Q: A leucine on one strand of the target, the ubiquitin conjugating enzyme Ubc7/UbcP3, lies beneath two helices of a 66-residue minibinder.

The target sequence is MYRKSNSAALKRLMTEYKELTINAPEGITAGPISEDNFFEWEALIAGPDGTPYEGGIFSATITFPKDYPLNPPEMRFTCPIFHPNGEDPNMYESSSERWSPVQSVEKILLSVISMIAEPNDESGANIDACKLWREDRDAFNRIVRENVCKTLDL

The starting binder is MSLSEEIRELVVNFLRKTGRTSPSEIAENLREAEELLERAEREGMSEYVLFHLRILIRIFKRRLKQ

Folding the sequences together gives this model.
């Protein structure tokens, strides 16, 4: 089987970017950092309403493998975020839902928003955040709100 | 309204209506974002405020190229 991953992956990413400029999920935008490299994207995410992240703005990079969509991208926040899954490059996946090539960047973005609002503490990437999320939700929420204000000079 | 609040409002308003923002609105938002970035740099605002504005400016420029 011949695999022409760079060409096929690039074509897929260009199509997905075009579709995202038309039908972006509310509260998030993403696209390539440079036209010279469609395998590296940046995203801006509004903190979901009704959560302690509300009013916050978060930035991330998304790095796509050369055989996309056969393998999923990695996502990393490029700003401080106090969140149980915030250091997990696959935070957009649930423990019961694995990546599949029929999924898309749009699905990833929707899953990120959902995961910000409802953390999966089983991943445990940020131990301090996981502990507070489980054991002292009020302290968790307070820290999140303080960090939102601090990083935005509010 | 403070500069921080102006910047947050620009970013959040765009994020809420991303796909419904016309090319003329993008061009106006780009001008506003560039003015806000210049002011934010002069005032020495946090690196994260500056970083978010620079990302937004890149997004706007790409949208205008289509």
């Amino acid at each position: 089987m011949y695999r022409k991953s760079n060409s096929a992956a690039l074509k897929r990413l260009m199509t997905e970017y075009k579709e995202l400029t038309i039908n972006a999920p509310e509260g998030i935008t993403a696209g390539p950092i440079s036209e010279d490299n469609f395998f590296e994207w940046e995203a801006l995410i509004a903190g979901p309403d009704g959560t302690p992240y509300e009013g916050g703005i978060f930035s991330a990079t998304i790095t796509f493998p050369k055989d996309y969509p056969l393998n999923p991208p990695e996502m990393r926040f490029t700003c401080p975020i106090f969140h149980p899954n915030g250091e997990d490059p696959n935070m957009y996946e649930s423990s019961s839902e694995r990546w599949s090539p029929v999924q898309s960047v749009e699905k990833i973005l929707l899953s990120v928003i959902s995961m910000i609002a409802e953390p999966n503490d089983e991943s445990g990437a940020n131990i301090d955040a996981c502990k507070l999320w489980r054991e002292d939700r009020d302290a968790f929420n307070r820290i999140v709100r303080e960090n939102v204000c601090k990083t935005l000079d509010l | 309204m403070s500069l921080s609040e102006e910047i947050r409002e620009l970013v959040v308003n765009f994020l809420r209506k991303t796909g419904r923002t016309s090319p003329s609105e993008i061009a106006e938002n780009l001008r506003e974002a560039e003015e806000l970035l210049e002011r934010a740099e002069r005032e020495g605002m946090s690196e994260y405020v500056l970083f978010h504005l620079r990302i937004l400016i890149r997004i706007f420029k790409r949208r205008l190229k289509q």

How are substitutions judged?

A: Structures and outcomes alike are computed, so every verdict rests on a predicted interface rather than a measurement.

Q: Do L15I, F51V, R58E and R63W make this a weaker binder?

A: Yes, much weaker in the prediction, so the start remains the running best. On binder helix 3, R58E replaces a salt bridge to target E42 with a like charge, and V51 loses target S59 and T78. W63 still meets target T21, while I15 on helix 1 loses target T29 and I45. Charge repulsion is a plausible cause, though it is not isolated.

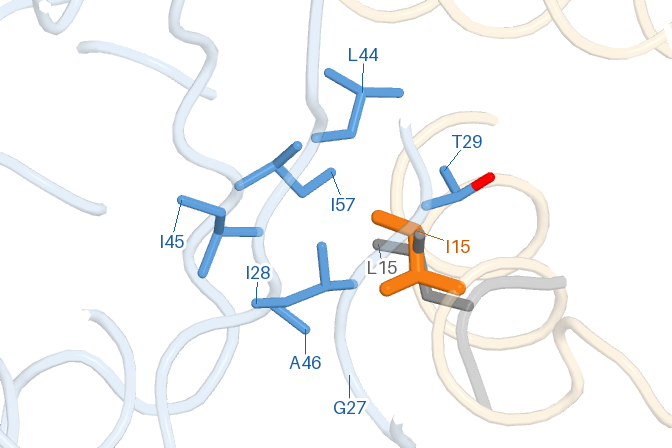
L15I beside target G27, T29 and L44, with the old side chain gray, the new one orange and target residues blue. Each close-up shows one of several predicted models, with close polar atoms joined by dashes; the text goes by what most predictions agree on, which may be fewer bonds.

Q: After R8T and F14Y, does the binder bind more or less avidly?

A: More avidly, the model suggests, and both are kept. On helix 1, the shorter T8 retains target I57 but gives up L152 and L154, while Y14 rests on target T29 as phenylalanine does. These contacts do not readily explain the gain.

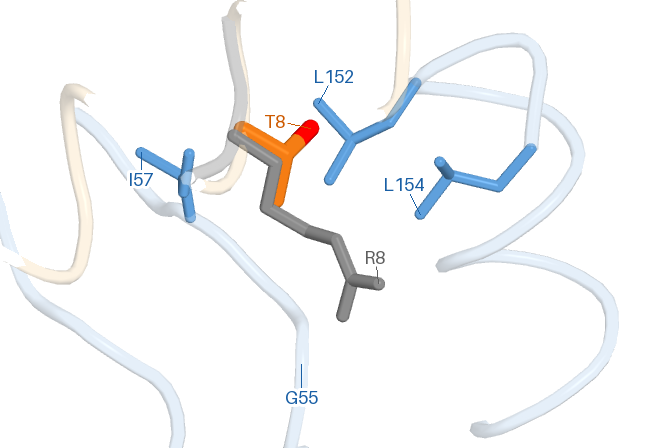
R8T near target I57, L152 and L154.

Q: What's the binding outcome of Y14E, L15N, R16E and Q66E?

A: A large predicted reduction, with no reliable placement of the binder, so none is kept. In the running best, L15 nestles among target I28, L44 and A46, a nonpolar patch that probably suits asparagine poorly. The added glutamates may also hurt, especially E16 near target E26 and D49.

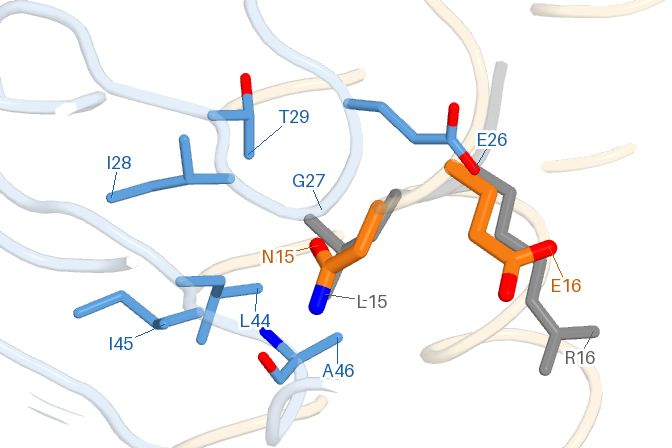
L15N and R16E laid onto the earlier pose, near target E26, I28 and L44.

Q: Do V11W, Y48G, H52F and I55Y weaken binding?

A: Yes, predicted binding is far weaker and the pose uncertain, so all are dropped. G48 removes a ring lying against target C79, P80 and T151, and glycine can loosen a helix. F52 cannot make histidine's hydrogen bond to the target I57 backbone, and W11 and Y55 may crowd the target's strands.

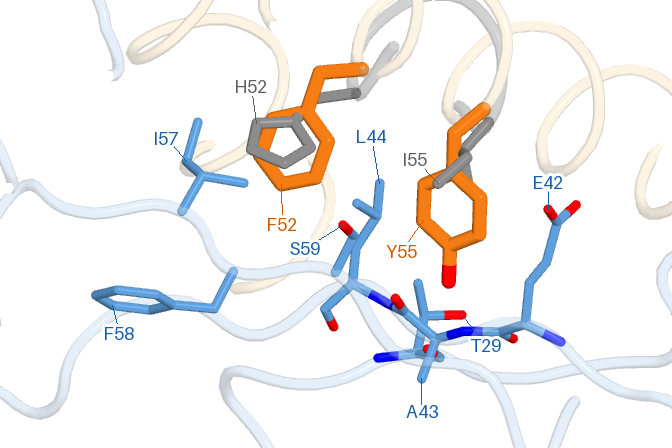
H52F and I55Y laid onto the earlier pose, near target E42, L44 and I57.

Q: With S4A, V11I and H52N, is binding more or less avid?

A: More avid, by prediction, making this the running best. A4 still touches target D153 but loses the hydrogen bond to its backbone. N52 retains only target L44, while I11 offers target I57 a larger nonpolar side chain. Better packing there might outweigh the lost bonds, but the credit cannot be assigned.

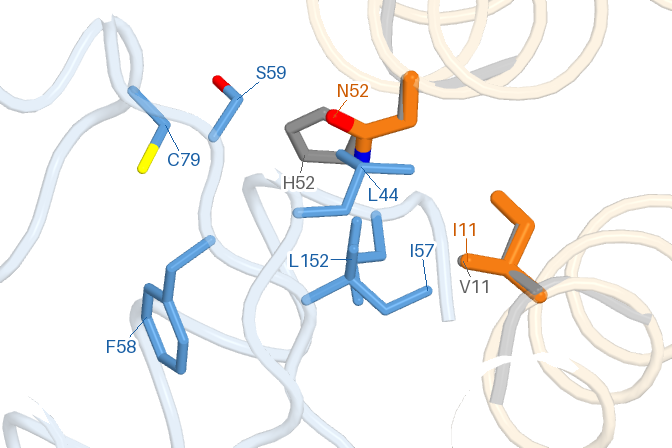
H52N and V11I near target L44, I57 and S59.

Q: What comes of L15I, Y48Q and K65A?

A: No meaningful shift is predicted, and the running best stays. Q48 trades packing against target P80 and T151 for a hydrogen bond to target S59. I15 loses the backbone bond to target G27, and A65 the salt bridge to target E35. Those losses appear either minor or offset.

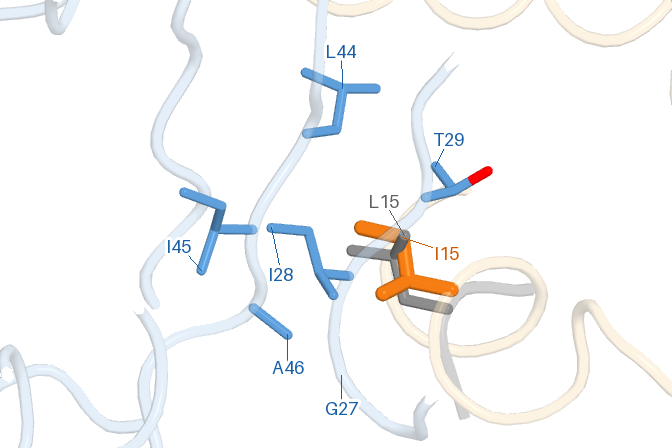
L15I near target G27, I28 and L44.

Q: Do M45I, Y48F, F51Y and I55V make the binder weaker?

A: No, predicted binding is about unchanged, and none is adopted. F48, Y51 and V55 preserve their positions' target partners, as conservative substitutions often do. Loop residue I45 largely withdraws from target D153.

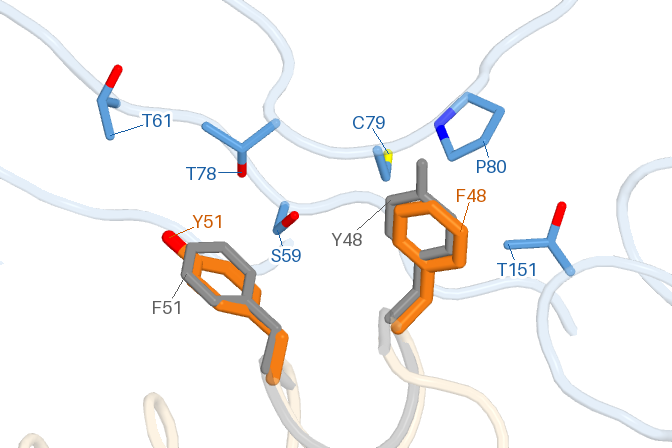
Y48F and F51Y near target S59, T78, C79 and P80.

Q: After V49A, I55Y, R58K and R62I, does it bind more or less avidly?

A: Far less avidly in the model, so the set is discarded. A49 no longer reaches target L152, and I62 loses arginine's hydrogen bonds to the target backbone at P32 and I33. K58 preserves the salt bridge to target E42, and Y55 bonds to that residue's backbone. Lost packing or a bulky Y55 may outweigh the new bonding.

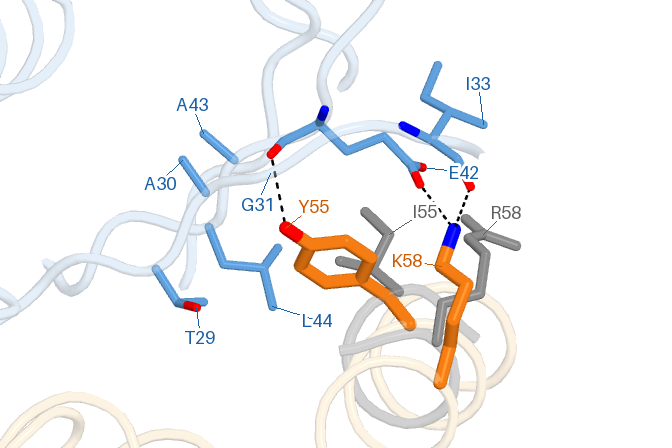
I55Y and R58K near target I33, E42 and L44.

Q: What's the outcome of E5R, T8R, L15V and F51N?

A: No real change in computed binding, so the running best holds. R8 adds a hydrogen bond to the target G55 backbone, and R5 stays peripheral. V15 loses target T29, L44 and A46, while N51 only grazes target S59 and T78. Gains and losses may cancel.

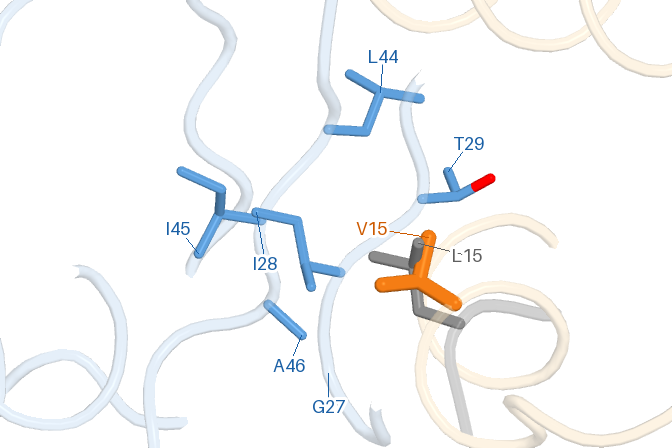
L15V near target G27, I28 and A46.

Q: Do E5Q, L15A and R58Y weaken the binder?

A: Yes, greatly, according to a prediction that finds no dependable pose, and none is retained. Alanine is probably too small to fill leucine's place, and Y58 lacks the charge to pair with target E42. Either could be responsible.

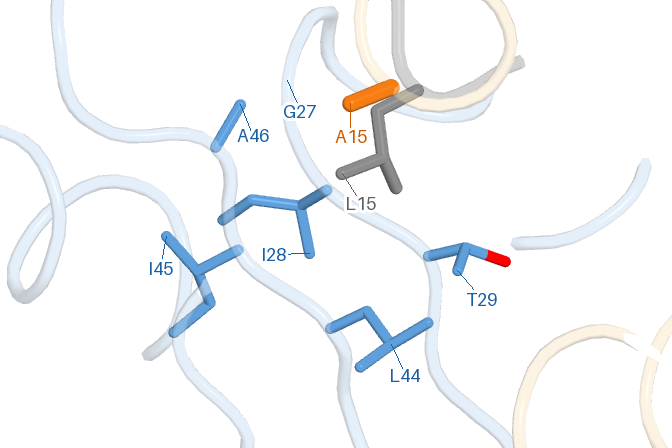
L15A laid onto the earlier pose, near target I28, L44 and A46.

Q: With just L15I and Y48Q, is binding more or less avid?

A: Apparently neither, as modelled, so the running best stands. I15 keeps the backbone bond to target G27 and still touches target I28 and L44, while Q48 again bonds to target S59. This suggests that isoleucine alone does not explain the first step's loss.

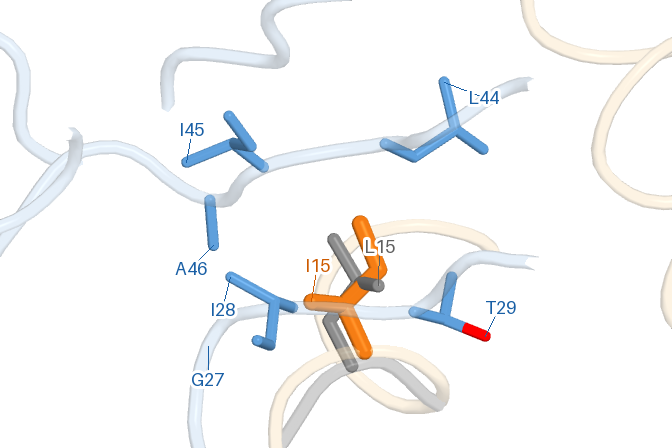
L15I beside target G27, I28 and L44.

Q: What's the binding outcome of V49A, F51W, L56R and R62W?

A: A steep predicted reduction, without a trustworthy pose, so all are set aside. L56R puts a charge where leucine covers target L44, which is likely costly. A49 again shortens the side chain facing target L152, and the tryptophans may be hard to accommodate.

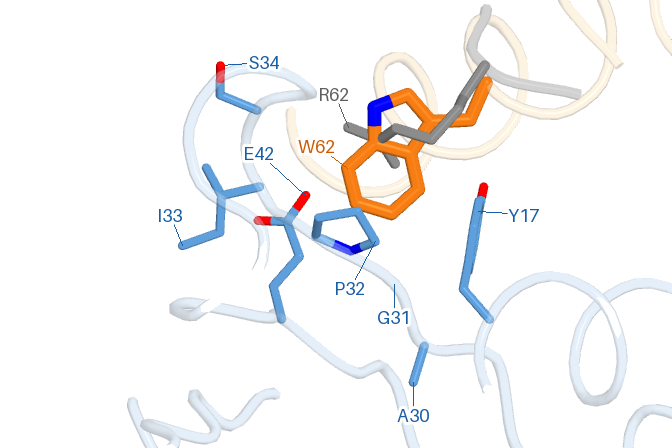
R62W laid onto the earlier pose, near target Y17, P32 and I33.

Q: Do Y14T, Y48Q, F51L and R62M make it a weaker binder?

A: No, a stronger one by prediction, and all four carry forward. M62 gives up arginine's hydrogen bonds but lies against target Y17, P32, S34, E35 and F38, whose rings should suit a flexible, nonpolar chain. Q48 bonds to target S59, while T14 and L51 make little contact. The binder's loop also engages, with backbone bonds from G19 to target A24 and from R20 to target I22. No single substitution can claim the gain.

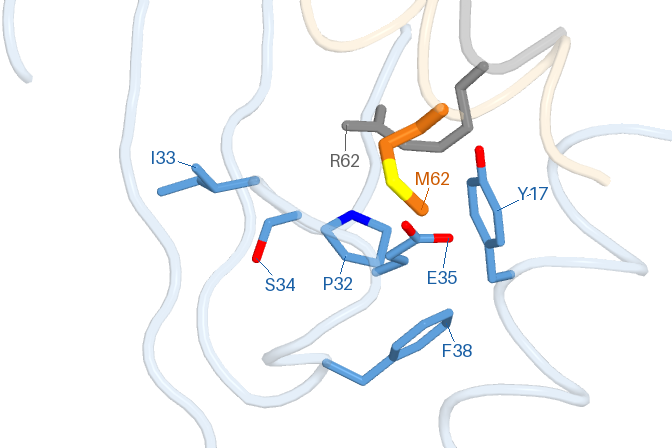
R62M near target Y17, P32 and F38.

Q: After G19S, N52T and M62R, does it bind more or less avidly?

A: Much less avidly, the prediction indicates, so none stays. R62 regains its hydrogen bonds but lacks methionine's contact with target F38. S19 bonds to target I22, yet both earlier loop bonds vanish, perhaps because that loop shape needs glycine's flexibility. T52 still meets target L44, though threonine is less comfortable in a helix. Any of the three may contribute.

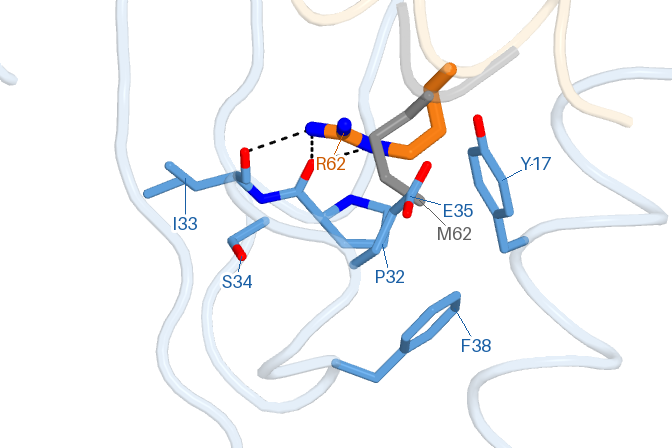
M62R near target Y17, P32, I33 and F38.

Q: What results from S46Y, I59Y and R63F?

A: No appreciable shift in predicted binding, leaving the running best in place. Y46 exchanges hydrogen bonds with target D153 for packing. Y59 keeps target T29 and A30, and F63 keeps target Y17 and T21, so these positions seem to have room for rings.

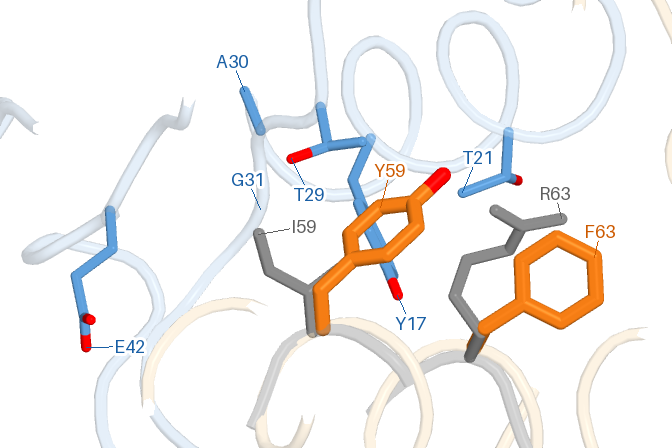
I59Y and R63F near target Y17, T21, T29 and A30.

Q: Do T8R and L15V weaken binding?

A: No, it is expected to stay about level, and neither is adopted. R8 reaches target L152 and L154, which T8 only brushes. Here V15 keeps all of leucine's partners and adds a backbone bond to target I28, so valine appears sufficient.

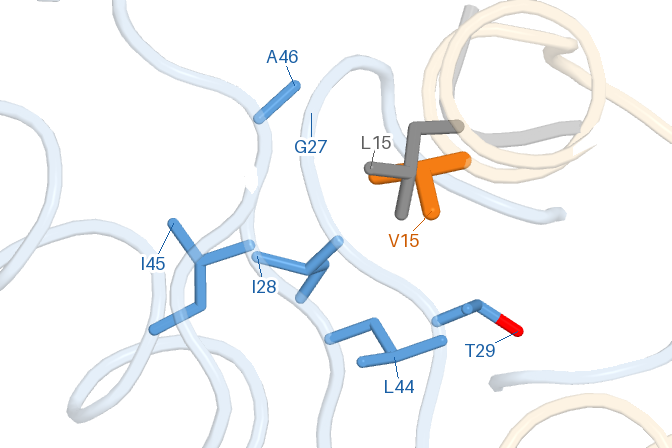
L15V beside target G27, I28, L44 and I45.

Q: Which design is best overall?

A: The one from step 13, predicted to bind far better than the start. It carries S4A, R8T, V11I, F14T, Y48Q, F51L, H52N and R62M.

Its sequence is MSLAEEITELIVNTLRKTGRTSPSEIAENLREAEELLERAEREGMSEQVLLNLRILIRIFKMRLKQ

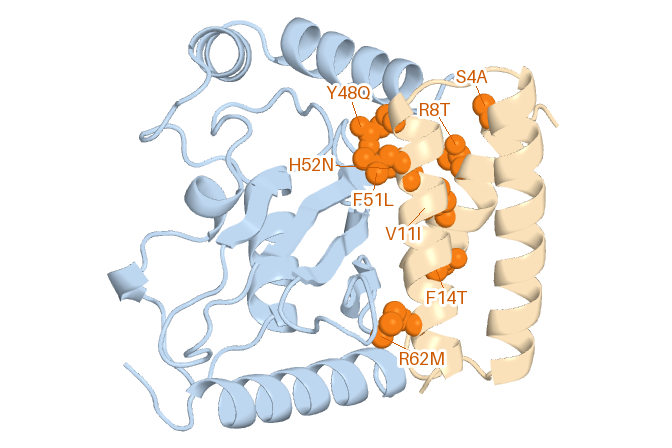
The final complex, with the target pale blue, the binder pale orange and side chains that differ from the start as orange spheres.

Q: What does this target want from a binder?

A: The predictions favor nonpolar cover for its strands: binder I11 and V12 on target I57, binder I55 and L56 on target L44, and leucine, isoleucine or valine at binder position 15. Around that core, they favor binder V49 against target L152, a positive residue at 58 facing target E42, methionine at 62 beside target Y17 and F38, and glycine at 19 in the loop. Binder positions 48 and 51 accept both aromatic and amide side chains.

Because the substitutions come in groups, what to avoid is an inference. The predictions disfavor sets that put alanine or asparagine at 15, glycine at 48, alanine at 49, tyrosine at 55 or arginine at 56, or that remove the positive charge at 58.